# Minibinder design against small ribosomal subunit protein bS16

The target is small ribosomal subunit protein bS16 from unclassified Deltaproteobacteria.

Target sequence: MAVHIRFSRVGAKKQPHFRLVAAQHERSRDGRCLEVLGTYNPKLPEKKFTAKKERIEFWLNQGALPTRIVYQLLKRECGISPKRIA

Starting binder sequence: MSKKEEEYLDAKFDEIVEMVLNIAKAMKDEDEEAKFMTKLIEILSESDDDREMLKRLLRVVKEFEKELKKKGKDTRMVKKLIKAIEKALEAL

The two are predicted to dock like this:
């Protein structure tokens, strides 16, 4: 079972925002995740993207695969360069 | 896909994400920014293949360009994003 690091949409339809999660690839998008790794809320005035850098690195070391948007954000916002993409 | 082709595609996605973030940063209306970013993040977070992802992204960005034209707003950044997406599709 592959673990992915991906965004999961949360919040109301008019107020959407995202959690960054470690989740098993075969689970449904609204199913349980293994860990919440951060948030993205475009409505915040500052710090729209937050990330638990140490937990993200843990999951990457365990072989978790980031989706393409997550890969690019980790490089730009956290200075983390994952070796593979989901 | 060869290693060089993967590196080229990765660089194109990096460019596309940067353009998306720059466009969002330039938006003055926080509600418009949130709508735009939400749609783009949803598309870019899907586990579809890269070709379908880029096609969906292109559709959304073109609709946004039309809205900017209706409002008489600057479309230069969005036009650059459209061209970058089209170039990435040609590489696939």
């Amino acid at each position: 079972m592959a673990v992915h690091i991906r965004f999961s949409r949360v919040g109301a339809k008019k107020q959407p925002h995202f959690r960054l999660v470690a989740a098993q690839h075969e689970r449904s998008r609204d199913g349980r995740c293994l860990e919440v790794l951060g948030t993205y809320n475009p409505k915040l005035p500052e710090k729209k993207f937050t990330a638990k850098k140490e937990r993200i690195e843990f999951w990457l070391n365990q072989g978790a695969l980031p989706t393409r948007i997550v890969y690019q954000l980790l490089k730009r916002e956290c200075g983390i360069s994952p070796k593979r993409i989901a | 896909m060869s290693k060089k082709e993967e590196e080229y595609l990765d660089a194109k996605f990096d460019e596309i994400v940067e353009m998306v973030l720059n466009i969002a940063k330039a938006m003055k209306d926080e509600d418009e920014e949130a709508k735009f970013m939400t749609k783009l993040i949803e598309i870019l977070s899907e586990s579809d293949d890269d070709r379908e992802m880029l096609k969906r992204l292109l559709r959304v960005v073109k609709e946004f360009e039309k809205e900017l034209k209706k409002k008489g707003k600057d479309t230069r950044m969005v036009k650059k994003l459209i061209k970058a997406i089209e170039k990435a599709l040609e590489a696939l």

All structures and binding outcomes here are computed predictions, not measurements.

## Trial 1

The binder changes L to Y at position 21 and S to T at position 45. L21 rests against target R76, while S45 grazes target F7, T67 and I69. The pair is predicted to impair binding, and the starting design remains the baseline. No reliable pose emerges; the ring or the added branch may crowd the interface.

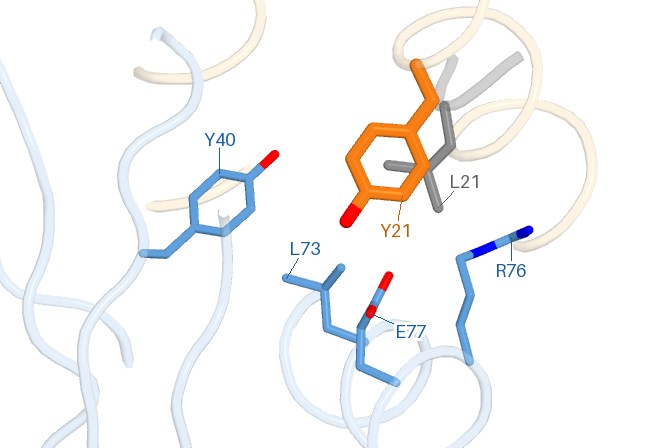
L to Y at position 21 near target Y40, L73 and R76, with the old side chain gray, the new one orange and target residues blue. Here and below, any dashes link polar atoms that lie close in one sampled model; the discussion ignores those that don't recur across predictions.

## Trial 2

The substitutions are D to H at position 14, E to D at 33 and I to V at 41. D14 brushes target Q72, E33 forms a salt bridge with target K48, and I41 lies against target F7, F18 and Y40.

The set is predicted to be tolerated, without displacing the baseline. The pose shifts, H14 stays marginal, D33 loses the bridge and V41 reaches only target F18. The lost contacts may be individually dispensable.

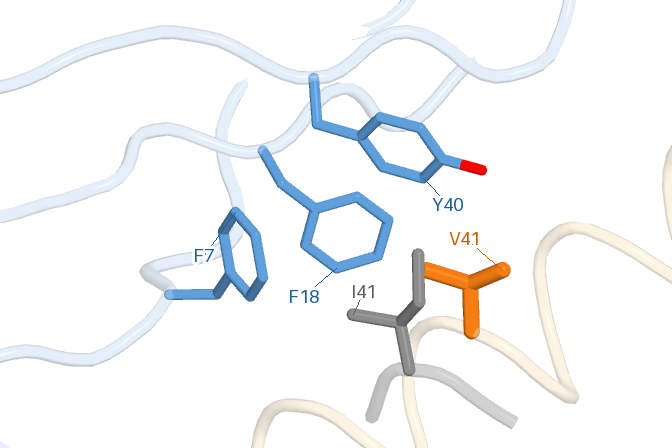
I to V at position 41, with target F7, F18 and Y40.

## Trial 3

This trial changes D to I at positions 10 and 14, and M to F at 37. D10 pairs with target R68, D14 skims target Q72, and M37 lightly touches target Y40 and P42.

The variant ranks far lower, with no dependable pose. Removing acids beside a basic patch may hurt, but so may the bulk of F37.

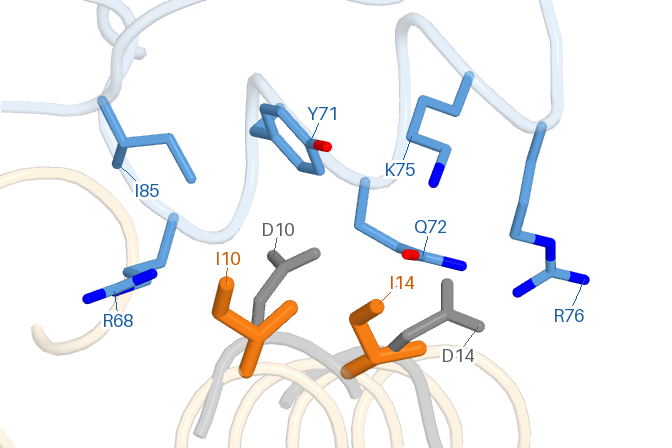
D to I at positions 10 and 14, with target R68, Y71 and Q72.

## Trial 4

The binder takes F to Y at position 13, V to A at 17 and E to R at 46. F13 leans on target R68, V17 on target I69 and Q72, and E46 just reaches target R29.

The combination is computed to be unfavorable, and its placement is uncertain. Lost hydrophobic packing at 17 or added positive charge could be responsible.

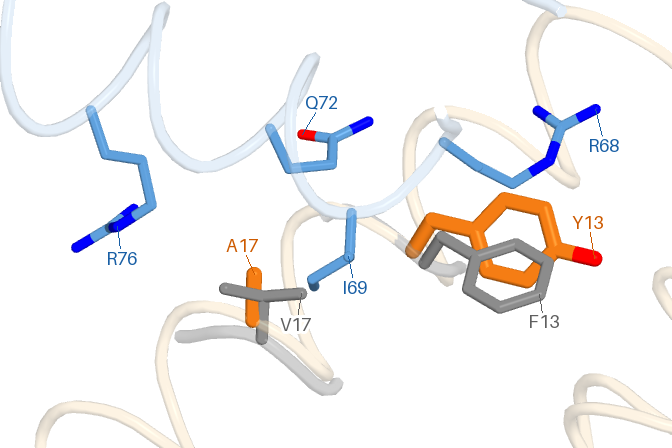
V to A at position 17 and F to Y at 13, with target R68, I69 and Q72.

## Trial 5

The substitutions are I to L at position 41, which sits on target F7, F18 and Y40, and E to K at 46, at the fringe of target R29.

The ranking hardly moves, so the baseline stays. L41 retains target F18 and Y40, and K46 makes no lasting contact. Another aliphatic residue apparently suits this aromatic patch.

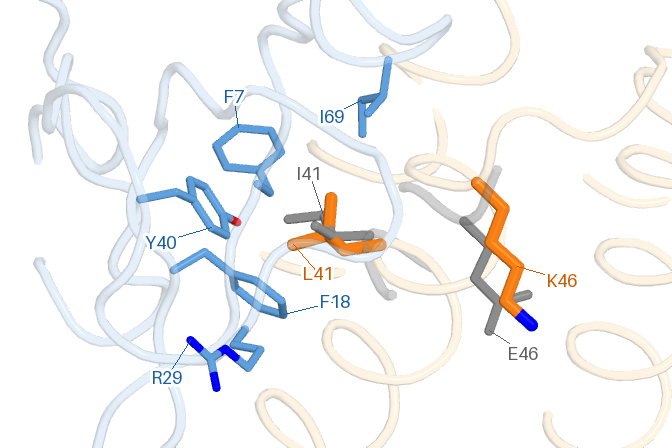
I to L at position 41 and E to K at 46, with target F7, F18, R29 and Y40.

## Trial 6

This trial changes E to Q at position 30, A to M at 34 and S to L at 47. E30 grazes target K43, A34 meets target P42 and K43, and loop residue S47 has no regular partner.

The substitutions are predicted to be tolerated but are not kept. M34 covers the same target residues, suggesting spare room there, while Q30 and L47 make no stable contact.

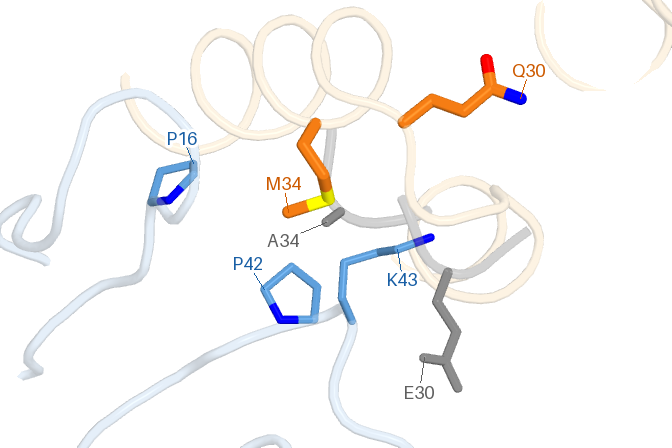
A to M at position 34 and E to Q at 30, with target P16, P42 and K43.

## Trial 7

The binder changes V to I at position 17, against target I69 and Q72, and A to M at 34, against target P42 and K43.

It ranks level with the baseline, which stands. I17 keeps its partners and M34 trades target P42 for P16. The pose shifts and binder D10 loses its salt bridge, so the extra bulk seems to rearrange contacts without net benefit.

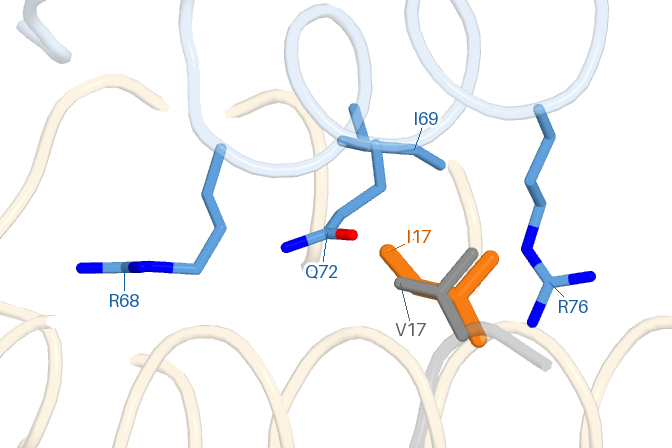
V to I at position 17, with target R68, I69 and Q72.

## Trial 8

The substitutions are D to M at position 10, I to T at 41 and S to L at 45. D10 bridges to target R68, I41 covers target F7, F18 and Y40, and S45 skims target F7, T67 and I69.

Predicted binding is essentially unchanged, and the baseline holds. In a shifted pose, M10 contacts target Y71 and Q72. T41 disengages, and L45 takes over the aromatic patch, probably compensating.

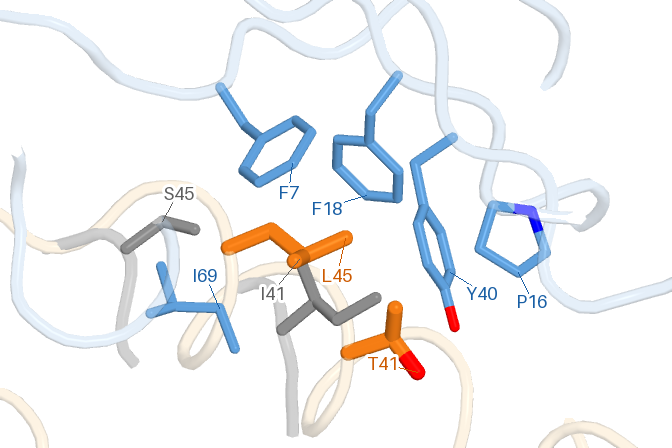
S to L at position 45 and I to T at 41, with target F7, F18 and Y40.

## Trial 9

The only substitution is F to L at position 13, in the first helix, where the ring lies against target R68.

It is predicted to be strongly advantageous and enters the baseline. L13 still touches target R68, binder D14 gains a salt bridge to that arginine, and binder D14 and E18 gain backbone hydrogen bonds with target Q72. Removing the rigid ring likely lets this helix seat better.

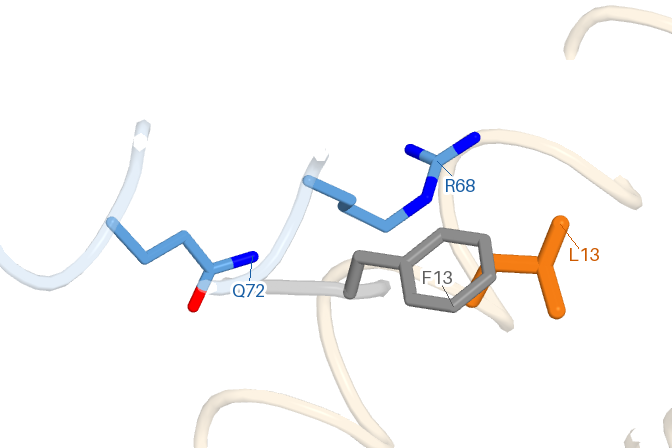
F to L at position 13, with target R68 and Q72.

## Trial 10

This trial changes E to R at position 33 and S to E at 45. In the current baseline E33 has no persistent contact, and S45 only brushes target F7, T67 and I69.

The pair is predicted to improve binding and is carried forward. R33 hydrogen bonds to the backbone of target P42, K43 and L44, despite lying against the like-charged target K48. E45 packs against target F7, T67 and I69 and hydrogen bonds to T67. Either newly engaged side chain could account for the gain.

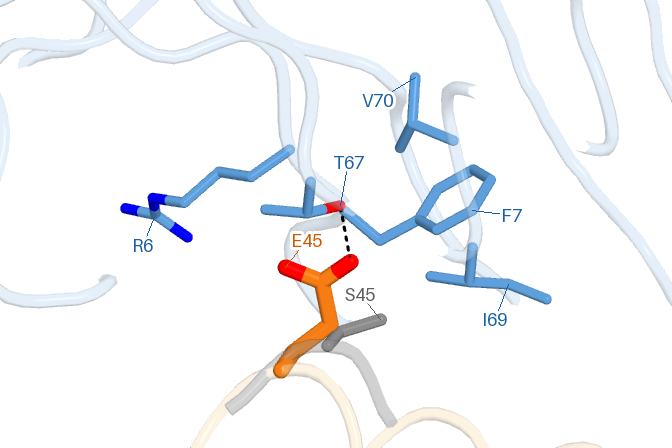
S to E at position 45, with target F7, T67 and I69.

## Trial 11

The substitution is K to E at position 73, a binder loop residue with no lasting target contact. It is computed to be neutral and is not retained. E73 is likewise unengaged, probably too distant for its charge to matter.

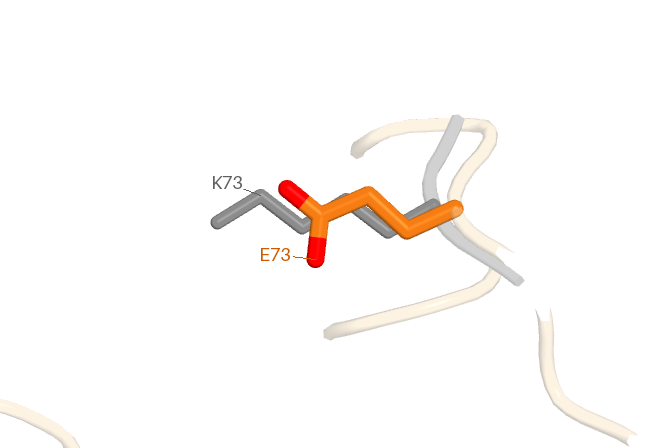
K to E at position 73, with no target residue close enough to draw.

## Trial 12

The binder takes L to H at position 21, R to F at 33 and E to D at 45. L21 nestles against target I69, L73 and R76, R33 bonds to the target backbone at P42 to L44, and E45 engages target F7, T67 and I69.

The set is predicted to be severely damaging. The pose shifts, H21 moves to target K48, and F33 rests on target K43 without hydrogen bonding. D45 keeps the old contacts and adds others, so positions 21 and 33 are the likelier causes.

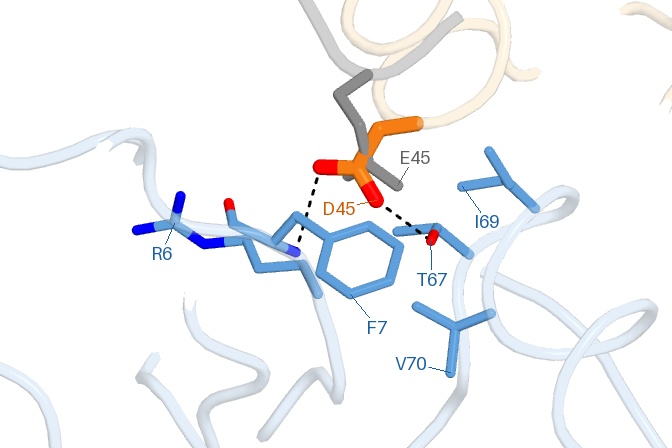
E to D at position 45, with target R6, F7, T67 and I69.

## Trial 13

The substitutions are D to N at position 31, R to E at 33 and E to K at 45. D31 pairs with target K43, R33 holds the neighboring target backbone, and E45 hydrogen bonds to target T67.

The design ranks far lower and cannot be placed reliably. Plausibly, N31 forfeits the salt bridge, E33 cannot donate to backbone carbonyls, and K45 brings positive charge near target R6.

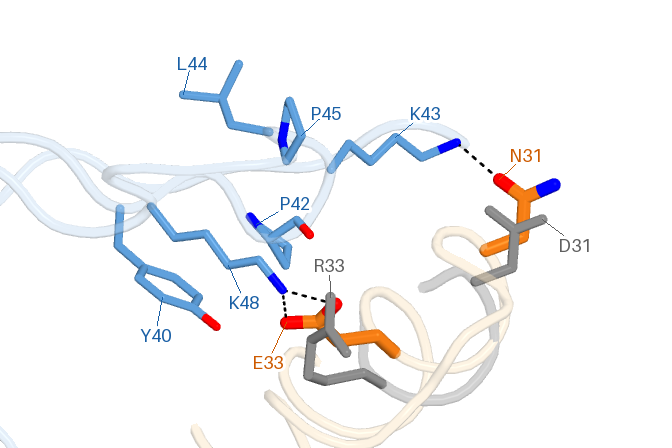
R to E at position 33 and D to N at 31, with target P42, K43, L44 and K48.

## Trial 14

This trial changes D to P at position 10, the salt-bridge partner of target R68, and E to Q at 30, which lies against target K43.

Together they are computed to be unfavorable. P10 scarcely reaches target R68 and may distort its helix. Q30 bonds to the backbone of target K43, while binder R33 loses its bonds to target P42 and K43, suggesting competition.

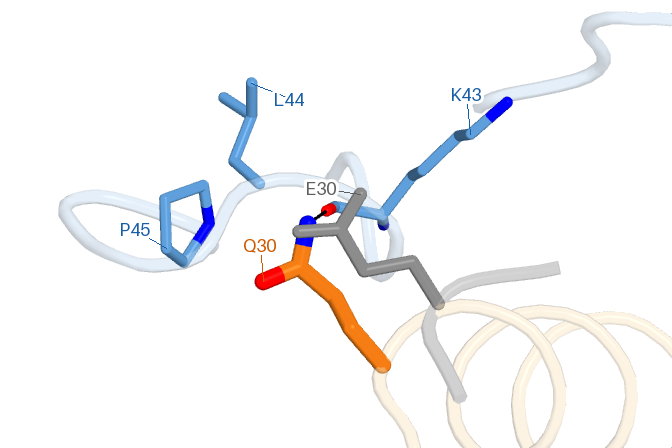
E to Q at position 30, with target K43, L44 and P45.

## Trial 15

The binder changes E to N at position 18, N to D at 22 and K to N at 25. E18 has a backbone hydrogen bond with target R76, N22 also hydrogen bonds to it, and K25 has no steady partner.

The variant ranks higher and becomes the baseline. N18 hydrogen bonds to target Q72 and R76, D22 forms a salt bridge with R76, and N25 grazes target K48 and R76. Better polar and charge matching around that arginine probably explains the shared gain.

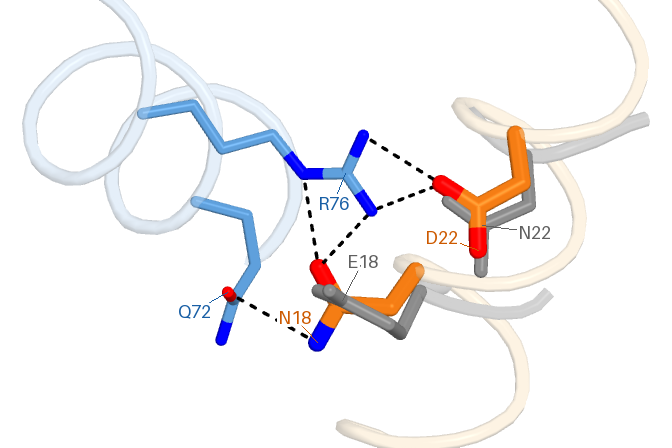
E to N at position 18 and N to D at 22, with target Q72 and R76.

## Trial 16

The substitutions are L to R at position 13, against target R68, and E to I at 67, which has no regular target contact.

Both together are predicted to be tolerated, leaving the baseline in place. Binder I67 stays unengaged, and R13 lies along target R68 despite their like charges. Its flexible chain may stand in for leucine, with nearby binder acids offsetting the repulsion.

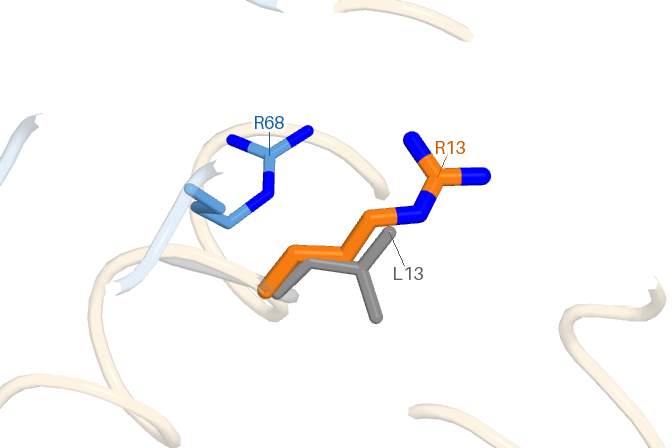
L to R at position 13, with target R68.

## Final design

The best design comes from trial 15 and ranks far above the start, with a confidently predicted interface. It carries L13, N18, D22, N25, R33 and E45.

Final binder sequence: MSKKEEEYLDAKLDEIVNMVLDIANAMKDEDERAKFMTKLIEILEESDDDREMLKRLLRVVKEFEKELKKKGKDTRMVKKLIKAIEKALEAL

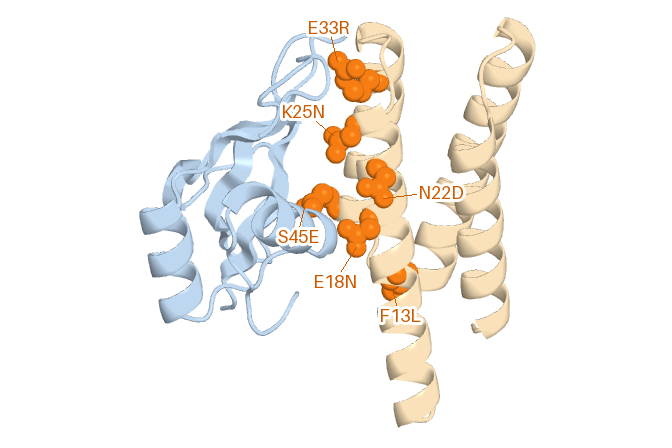
The final complex, with the target pale blue, the binder pale orange and side chains that differ from the start as orange spheres.

## What the target wants

On the binder's first helix, the predictions favor acids at 10 and 14 for target R68, with leucine rather than an aromatic ring at 13. Aliphatic residues at 17 and 21 cover target I69 and L73, while N18 and D22 suit target Q72 and R76.

On the second helix, they favor D31 opposite target K43 and arginine at 33 for the adjacent backbone. A hydrophobic residue at 41 covers target F7, F18 and Y40, E42 pairs with target R9, and an acid at 45 hydrogen bonds to target T67.

Lower-ranked designs suggest avoiding proline at 10, alanine at 17, rings at 21, loss of R33 and lysine at 45, although each was tested only alongside other substitutions.